# Designing a nanobody against Streptomyces ClpA

The target is ClpA, the ATP-binding subunit of the ATP-dependent Clp protease from Streptomyces. The sequence used may represent just one domain.

Target sequence: MDRMAHDTTPCTTPRFDALVAEAGRIAVSLGHRHTGAEHLMLALLRDPDAVPTQVLAELVEPSDIDKRLLTLVTSPTYHENRHTDRPRP

The binder is a nanobody of 117 residues.

Starting design: QVQLQESGGGLVQPGGSLRLSCAASGSISDILIMGWYRQAPGKQREPVAISDIDGFALYAEPVKGRFTISRDNAQNKVYLQMNSLKPEDTAVYYCWLLLDEGLRQSWGQGTQVTVSS

The predicted pose of the binder on its target:
Amino acid sequence: MDRMAHDTTPCTTPRFDALVAEAGRIAVSLGHRHTGAEHLMLALLRDPDAVPTQVLAELVEPSDIDKRLLTLVTSPTYHENRHTDRPRP
Amino acid sequence: QVQLQESGGGLVQPGGSLRLSCAASGSISDILIMGWYRQAPGKQREPVAISDIDGFALYAEPVKGRFTISRDNAQNKVYLQMNSLKPEDTAVYYCWLLLDEGLRQSWGQGTQVTVSS
Repeated sequence: MDRMAHDTTPCTTPRFDALVAEAGRIAVSLGHRHTGAEHLMLALLRDPDAVPTQVLAELVEPSDIDKRLLTLVTSPTYHENRHTDRPRP
Repeated sequence: QVQLQESGGGLVQPGGSLRLSCAASGSISDILIMGWYRQAPGKQREPVAISDIDGFALYAEPVKGRFTISRDNAQNKVYLQMNSLKPEDTAVYYCWLLLDEGLRQSWGQGTQVTVSS
């Protein structure tokens, strides 16, 4: 029985794997216990060779986004895992 | 290497004011964000106020309207003006910064603020 049908997920690229790892490193550097979309975005903005970053750079300065995002995720009201920390109904 | 030197803590009565100061020295071109954390007895260290290089500032809810953060980017200093102080503001206050290189944090040694009658 061929089970190849269950393995249809596209392979990740080395750049994708590196971005995910960098997002984790950023979370640790910021003292956060969870890695979220915000950390992945920071990793992306700091990778000038990533296609999404190159597209963004044609429209805005990536460092402006980086600065604002860092300010928000280090702010006193930031909740790194908002769904886990909410009161349950 | 960035070194942080804090000053301005002390004992004050409820309703009083204090101004905390912190000077950063060393490789200062890499500082993205400066701010203040505090740690009260038996509690975790918590952020109080932060400011980016353009003066955009964010505050913890308990201090909004009472505390004001400001930066002197030419001297790499950050200040915390603390007005209408309450006993619950009693804590060790730490100067904090975020470096662009590696997004690394750096901390001061802390200054005690005590609000008591």

The site is mostly helical. It takes in the target's I26, S29 and L30, its R46, and a stretch from S63 to E80. Residues are numbered sequentially along each chain, with no antibody numbering scheme. Every structure and binding effect here is computed, and none comes from a measurement.

Each candidate makes one or two mutations in the working design, the best nanobody so far, and is compared with it.

## The CDR2 and CDR3 surfaces

Are I50->L and L103->V a good idea or a bad one for binding? A bad one: predicted binding drops sharply. In the starting design, I50 in CDR2 rests on the target's T71, T74 and S75, and L103 in CDR3 on its I26, R46 and L70. Both replacements are hydrophobic too, yet no reliable complex emerges. Shape may matter, but neither mutation can be singled out.

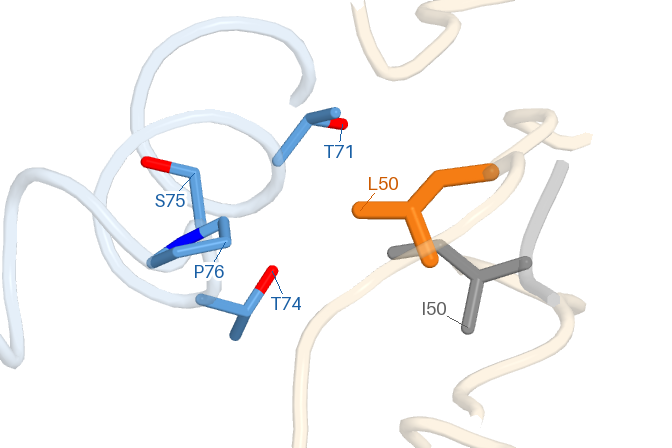
I50->L beside the target's T71, T74, S75 and P76, with the old side chain gray, the new one orange and target residues blue. Each close-up shows one of several predicted models, with close polar atoms joined by dashes; the description keeps to bonds found in a majority of the models.

Is a candidate with only L103->I a poorer binder than the working design? Yes, it is predicted to be far poorer. Isoleucine is the size of leucine but branches closer to the backbone, which might alter its fit against the target's I26, R46 and L70 in this setting. With no dependable placement to inspect, that remains a guess.

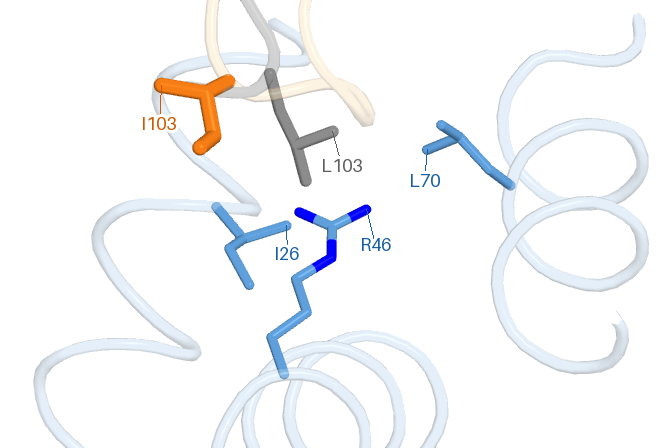
L103->I with the target's I26, R46 and L70.

Do Y59->R and D100->K favor or disfavor binding? The model says they disfavor it. Position 59 in CDR2 only grazes the target's P76 and T77 either way. In CDR3, D100 has a salt bridge and a backbone hydrogen bond to the target's R46, whereas lysine finds no lasting partner. The binder's Q105 also leaves the target's L30. A positive charge near R46 is a plausible cause, though not an isolated one.

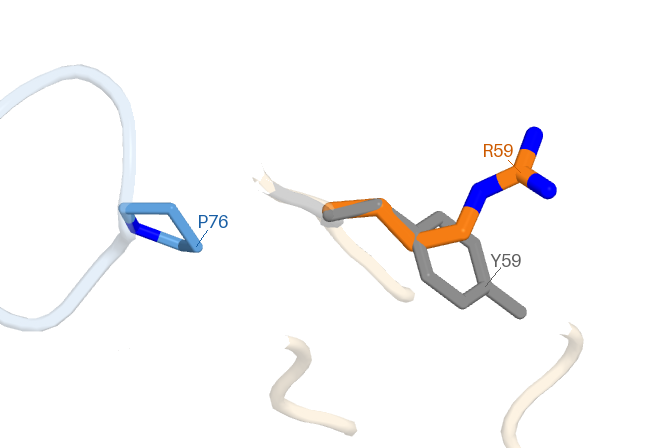
Y59->R near the target's P76.

Which way does binding move with L58->D? Upward, by prediction. Leucine at this CDR2 position lies against the target's T71, L72 and S75. Aspartate instead sits on S75 and P76 and hydrogen-bonds to T77, including its backbone. A small hydrogen-bond acceptor seems to suit this polar spot. Nearby, the binder's D52 gains a hydrogen bond to the target's T71, while D54 gives up its salt bridge to the target's K67. The working design now carries D58.

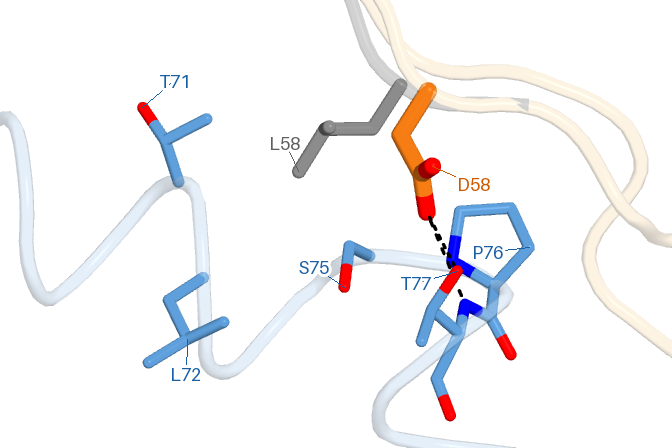
L58->D among the target's T71, L72, S75, P76 and T77.

Do I50->R and D100->T make the binder less effective? Yes, far less in the model, which cannot settle on a complex. I50 now lies against the target's S75 and P76, where a long, charged arginine may be hard to accommodate. Threonine at 100 also cannot form a salt bridge with the target's R46. Either change could contribute.

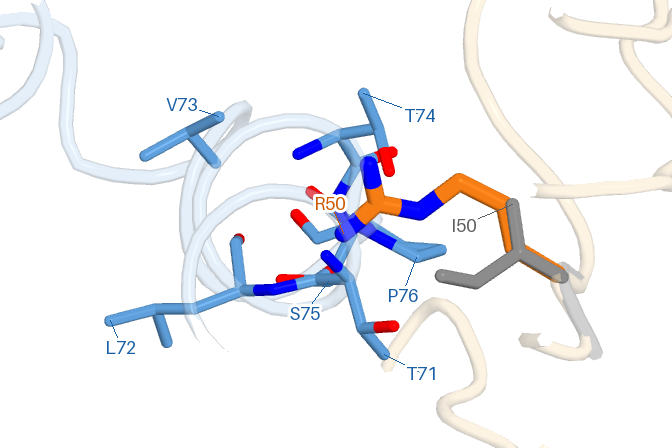
I50->R laid onto the earlier design's pose, with the target's T71 through P76.

## CDR1, CDR3 and the target's R46

Does D30->N improve binding over the working design? No, predicted binding is on a par. Neither residue at this CDR1 position holds a contact with the target, which probably explains why removing the charge matters so little. D30 stays.

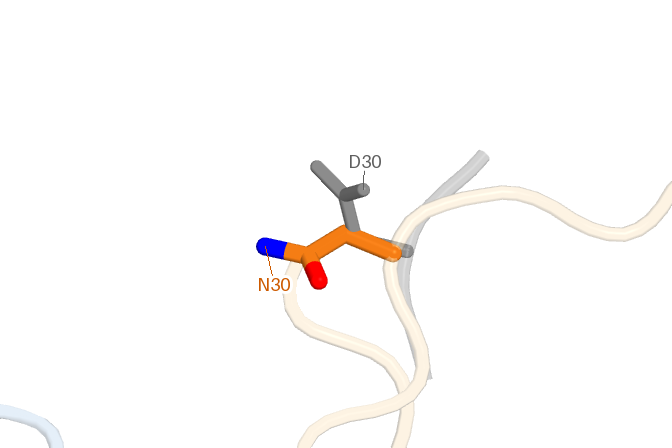
D30->N, with no target residue close enough to draw.

How about L98->P with L103->I, a good idea or a bad one? A bad one, as computed binding falls. L98 covers the target's L30, but proline only brushes L70. At 103, packing on the target's I26, R46 and L70 and a backbone hydrogen bond to S29 dwindle to light touches on S29 and R46. The binder's D100 loses its bonds to R46, although E101 picks one up. Proline restricts the backbone and may reshape CDR3, but its share is uncertain.

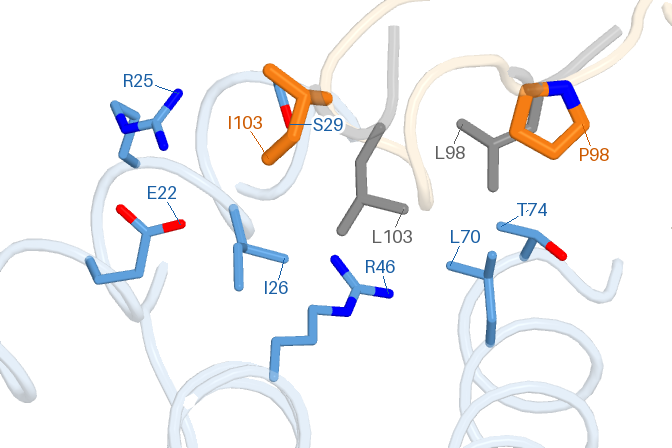
L98->P and L103->I with target residues including I26, S29, R46 and L70.

Is the candidate with Y59->F and D100->H a poorer binder? No, it is predicted to be a better one. Phenylalanine skims the target's P76 and T77 much as tyrosine does. D100 pairs with the target's R46 but also sits near D66, a like charge. Histidine gives up the salt bridge, keeps the backbone hydrogen bond to R46, hydrogen-bonds to D66 and leans on K67. Relief of repulsion could help, though the gain belongs to the pair. Both mutations join the working design.

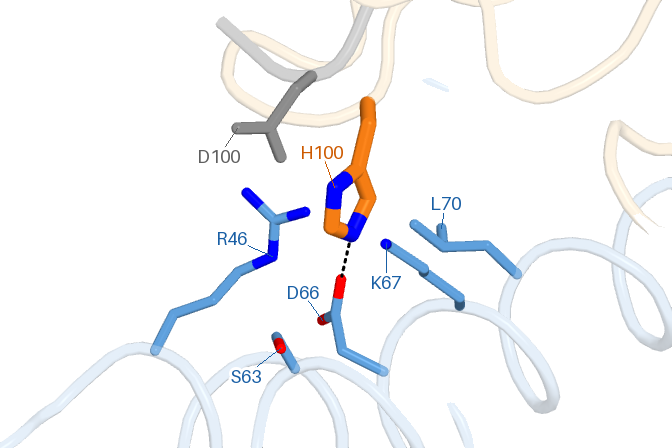
D100->H with the target's R46, S63, D66, K67 and L70.

Does combining I53->T with H100->D favor or disfavor binding? It does neither, according to the prediction. Position 53 in CDR2 has no stable target contact before or after. Aspartate at 100 restores both the salt bridge to the target's R46 and the unfavorable closeness to D66. The two effects may offset each other, so histidine alone should not be credited with the previous gain. The working design keeps I53 and H100.

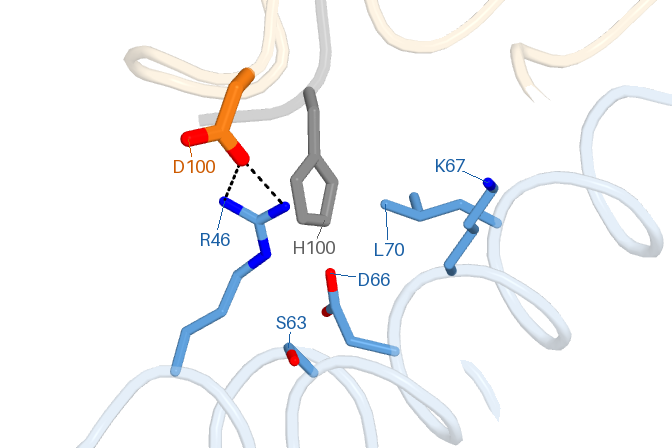
H100->D with the target's R46, D66 and K67.

## CDR2 and the target's S75 to T77

In which direction does D58->L move binding? Steeply downward, in the model. Leucine returns to the target's L72 and S75 but cannot hydrogen-bond to T77 through its side chain, and the binder's D52 loses its hydrogen bond to the target's T71. The salt bridge from the binder's D54 to the target's K67 reappears, evidently without making up the loss. This reversal supports the inference that the polar contacts of D58 matter.

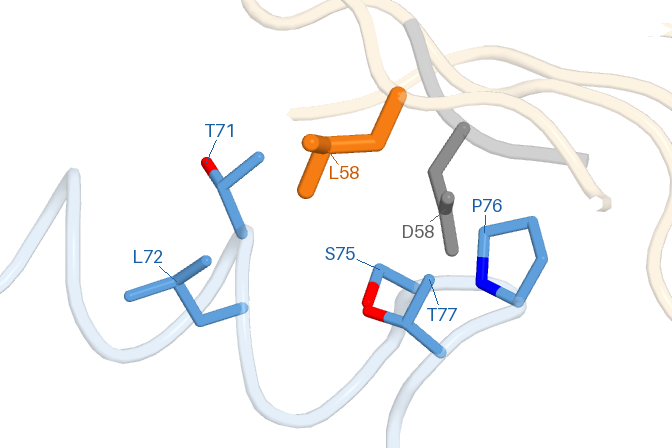
D58->L among the target's T71, L72, S75, P76 and T77.

Does I50->L together with D58->L leave the binder less effective? Yes, it is predicted to be much less effective. Both original residues meet the target's S75 and P76, and with two leucines no trustworthy pose is found. D58->L is already costly alone, so this says little about leucine at 50.

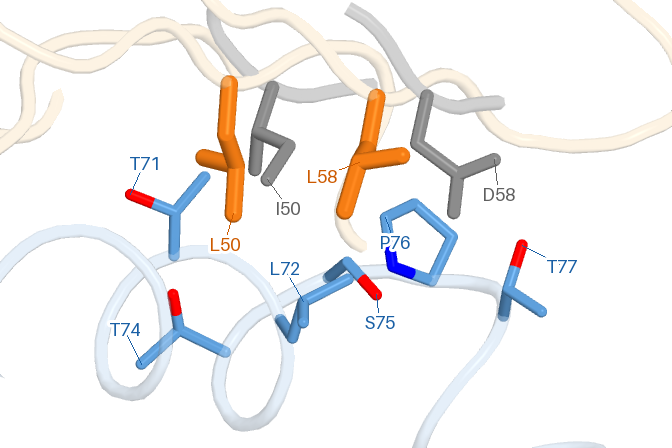
I50->L and D58->L with target residues including S75, P76 and T77.

## The helix bearing the target's D66 to T74

Has binding improved with H100->Y? No, the prediction puts it level with the working design. Tyrosine keeps the backbone hydrogen bond to the target's R46 and the hydrogen bond to D66, and its larger ring spreads over D66, K67 and L70. Either polar ring seems to serve, and the extra contact brings no clear gain. H100 stays.

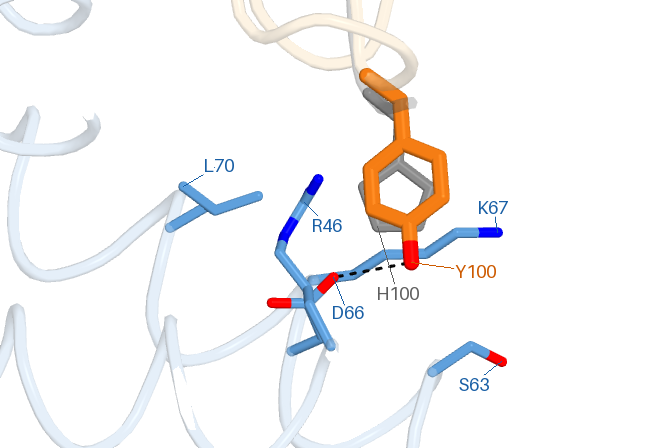
H100->Y with the target's R46, D66, K67 and L70.

Is D52->A a good idea or a bad one? Neither, really: computed binding holds steady. Alanine in CDR2 still touches the target's T71 but loses the hydrogen bond to it. That bond appears dispensable, perhaps because aspartate must shed water to form it. The working design retains D52.

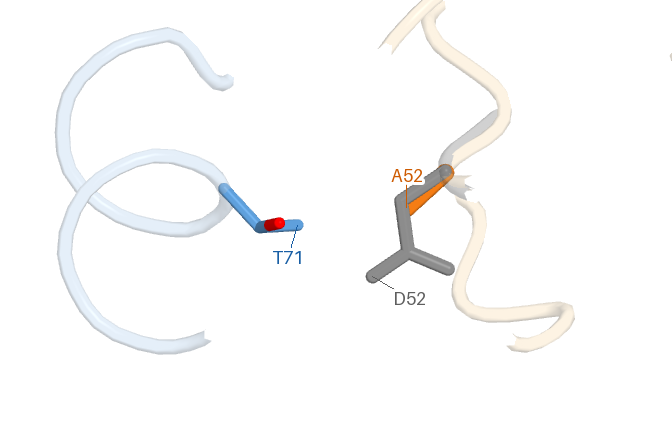
D52->A beside the target's T71.

Is the candidate with I33->T and H100->Y a poorer binder? No, it is predicted to be equivalent. I33 in CDR1 presses on the target's T71 and T74, while the smaller threonine hardly reaches them. Tyrosine repeats its contacts with the target's R46, D66, K67 and L70. Since H100->Y alone is also neutral, the full bulk of isoleucine at 33 seems unnecessary. Neither mutation is kept.

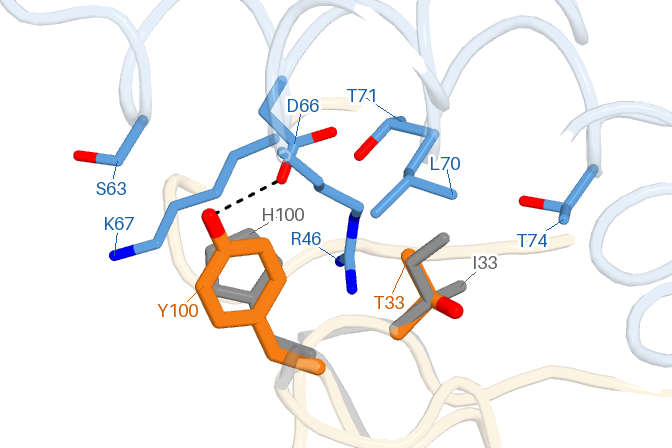
I33->T and H100->Y with target residues including D66, K67, L70, T71 and T74.

Do L32->P and L103->I favor or disfavor binding? Neither, in the model. Proline in CDR1 gives up the contacts of L32 with the target's K67 and L70, while the binder's I33, L98 and H100 move onto L70. I103 reaches the target's I26, R46 and L70, as leucine does, and adds L30. Gains and losses may balance, and the effect of I103 apparently depends on the rest of the binder. The working design is unchanged.

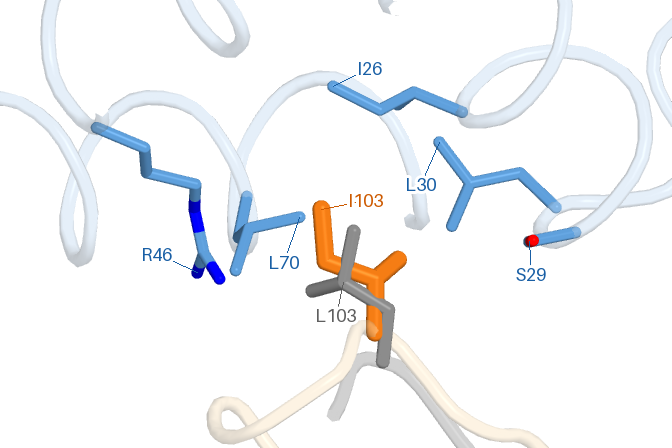
L103->I with the target's I26, S29, L30, R46 and L70.

Where does binding go with D52->Q and W96->Q? Far downward, by prediction, with no convincing complex. D52 contacts the target's T71, and W96 in CDR3 lies on its T74. As alanine is tolerated at 52, losing that hydrogen bond is an unlikely explanation. Loss of the broad tryptophan ring, or crowding by the longer glutamine at 52, could be responsible.

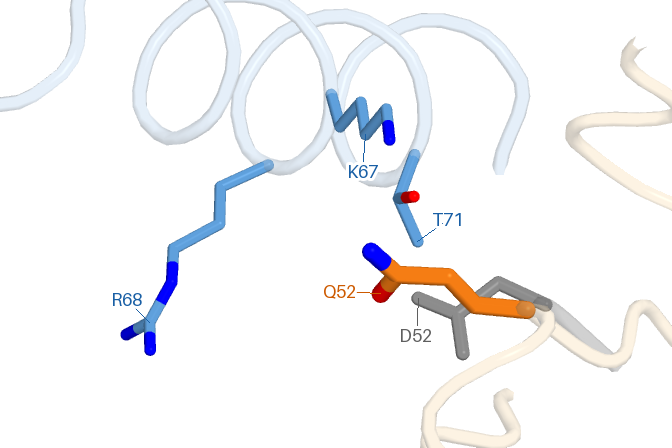
D52->Q near the target's K67, R68 and T71.

## Positions facing the target's L70 to T77

Do I33->K and D58->T render the binder less effective? Yes, predicted binding is far weaker, and the placement becomes uncertain. Lysine brings a long, charged side chain to where I33 meets the target's T71 and T74. Threonine at 58 is polar but may be unable to reproduce aspartate's hydrogen bonds to the target's T77. The two effects cannot be separated.

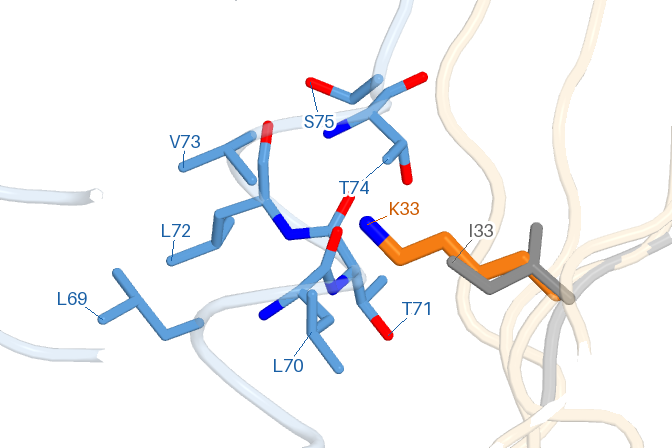
I33->K laid onto the earlier design's pose, with the target's L69 through S75.

Compared with the working design, does D58->V improve binding? No, it declines greatly in the model. Valine touches the target's S75, P76 and T77, but the hydrogen bonds to T77 are gone. The binder's I50 also slips off the target's P76. Together with the leucine result, this suggests that nonpolar contact here cannot substitute for aspartate's bonding.

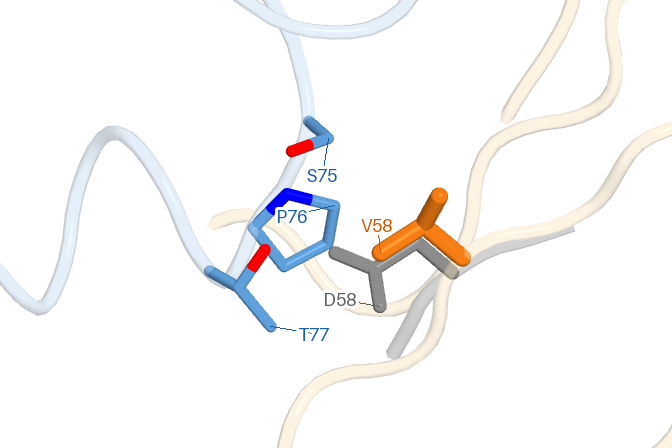
D58->V against the target's S75, P76 and T77.

Are I33->V and L103->I a good idea or a bad one? A good one: predicted affinity rises. Valine stays on the target's T71 and lets go of T74, while I103 adds L30 to its contacts with the target's I26, R46 and L70. The binder's F56, L98 and Q105 also gain contact with the target's L72, L70 and L30, respectively. A smaller residue at 33 may let CDR3 settle more closely, but neither mutation is tested alone in this background. Both are carried forward.

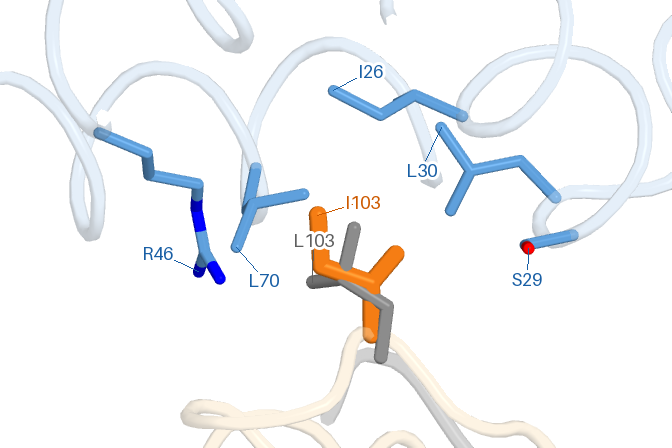
L103->I among the target's I26, S29, L30, R46 and L70.

## The whole interface

That candidate is the best overall. It differs from the start by I33->V, L58->D, Y59->F, D100->H and L103->I, and it is predicted to bind far better, with a confidently modelled interface.

Final design: QVQLQESGGGLVQPGGSLRLSCAASGSISDILVMGWYRQAPGKQREPVAISDIDGFADFAEPVKGRFTISRDNAQNKVYLQMNSLKPEDTAVYYCWLLLHEGIRQSWGQGTQVTVSS

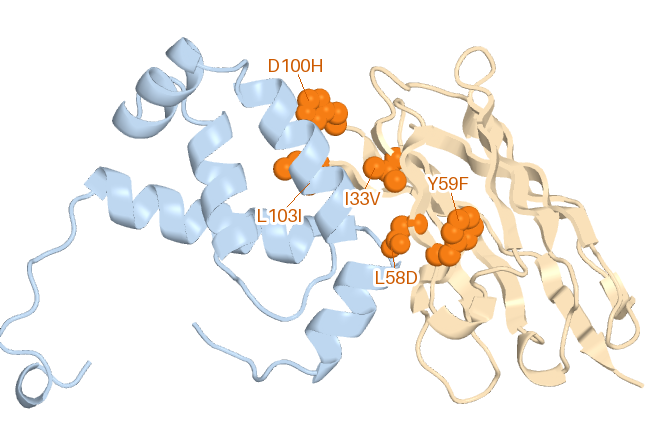
The final complex, with the target pale blue, the binder pale orange and the side chains that differ from the start as orange spheres.

The predictions most clearly favor aspartate at binder position 58, hydrogen-bonding to the target's T77, with I50 alongside on S75 and P76. Leucine and valine at 58 are both costly.

They also favor hydrophobic CDR3 side chains, L98 and I103, over the patch formed by the target's I26, L30 and L70. Isoleucine at 103 fares badly in the starting design and is part of a gain only alongside V33 in the later one. Position 100 accepts histidine, tyrosine or aspartate, each keeping a backbone hydrogen bond to the target's R46. Facing the target's T71, small side chains suffice at 33 and 52, while W96 covers T74.

The predictions argue for caution with long positive side chains at 33, 50 and 100, proline at 98, and replacement of I50 or W96, although each of these is tested only alongside another mutation.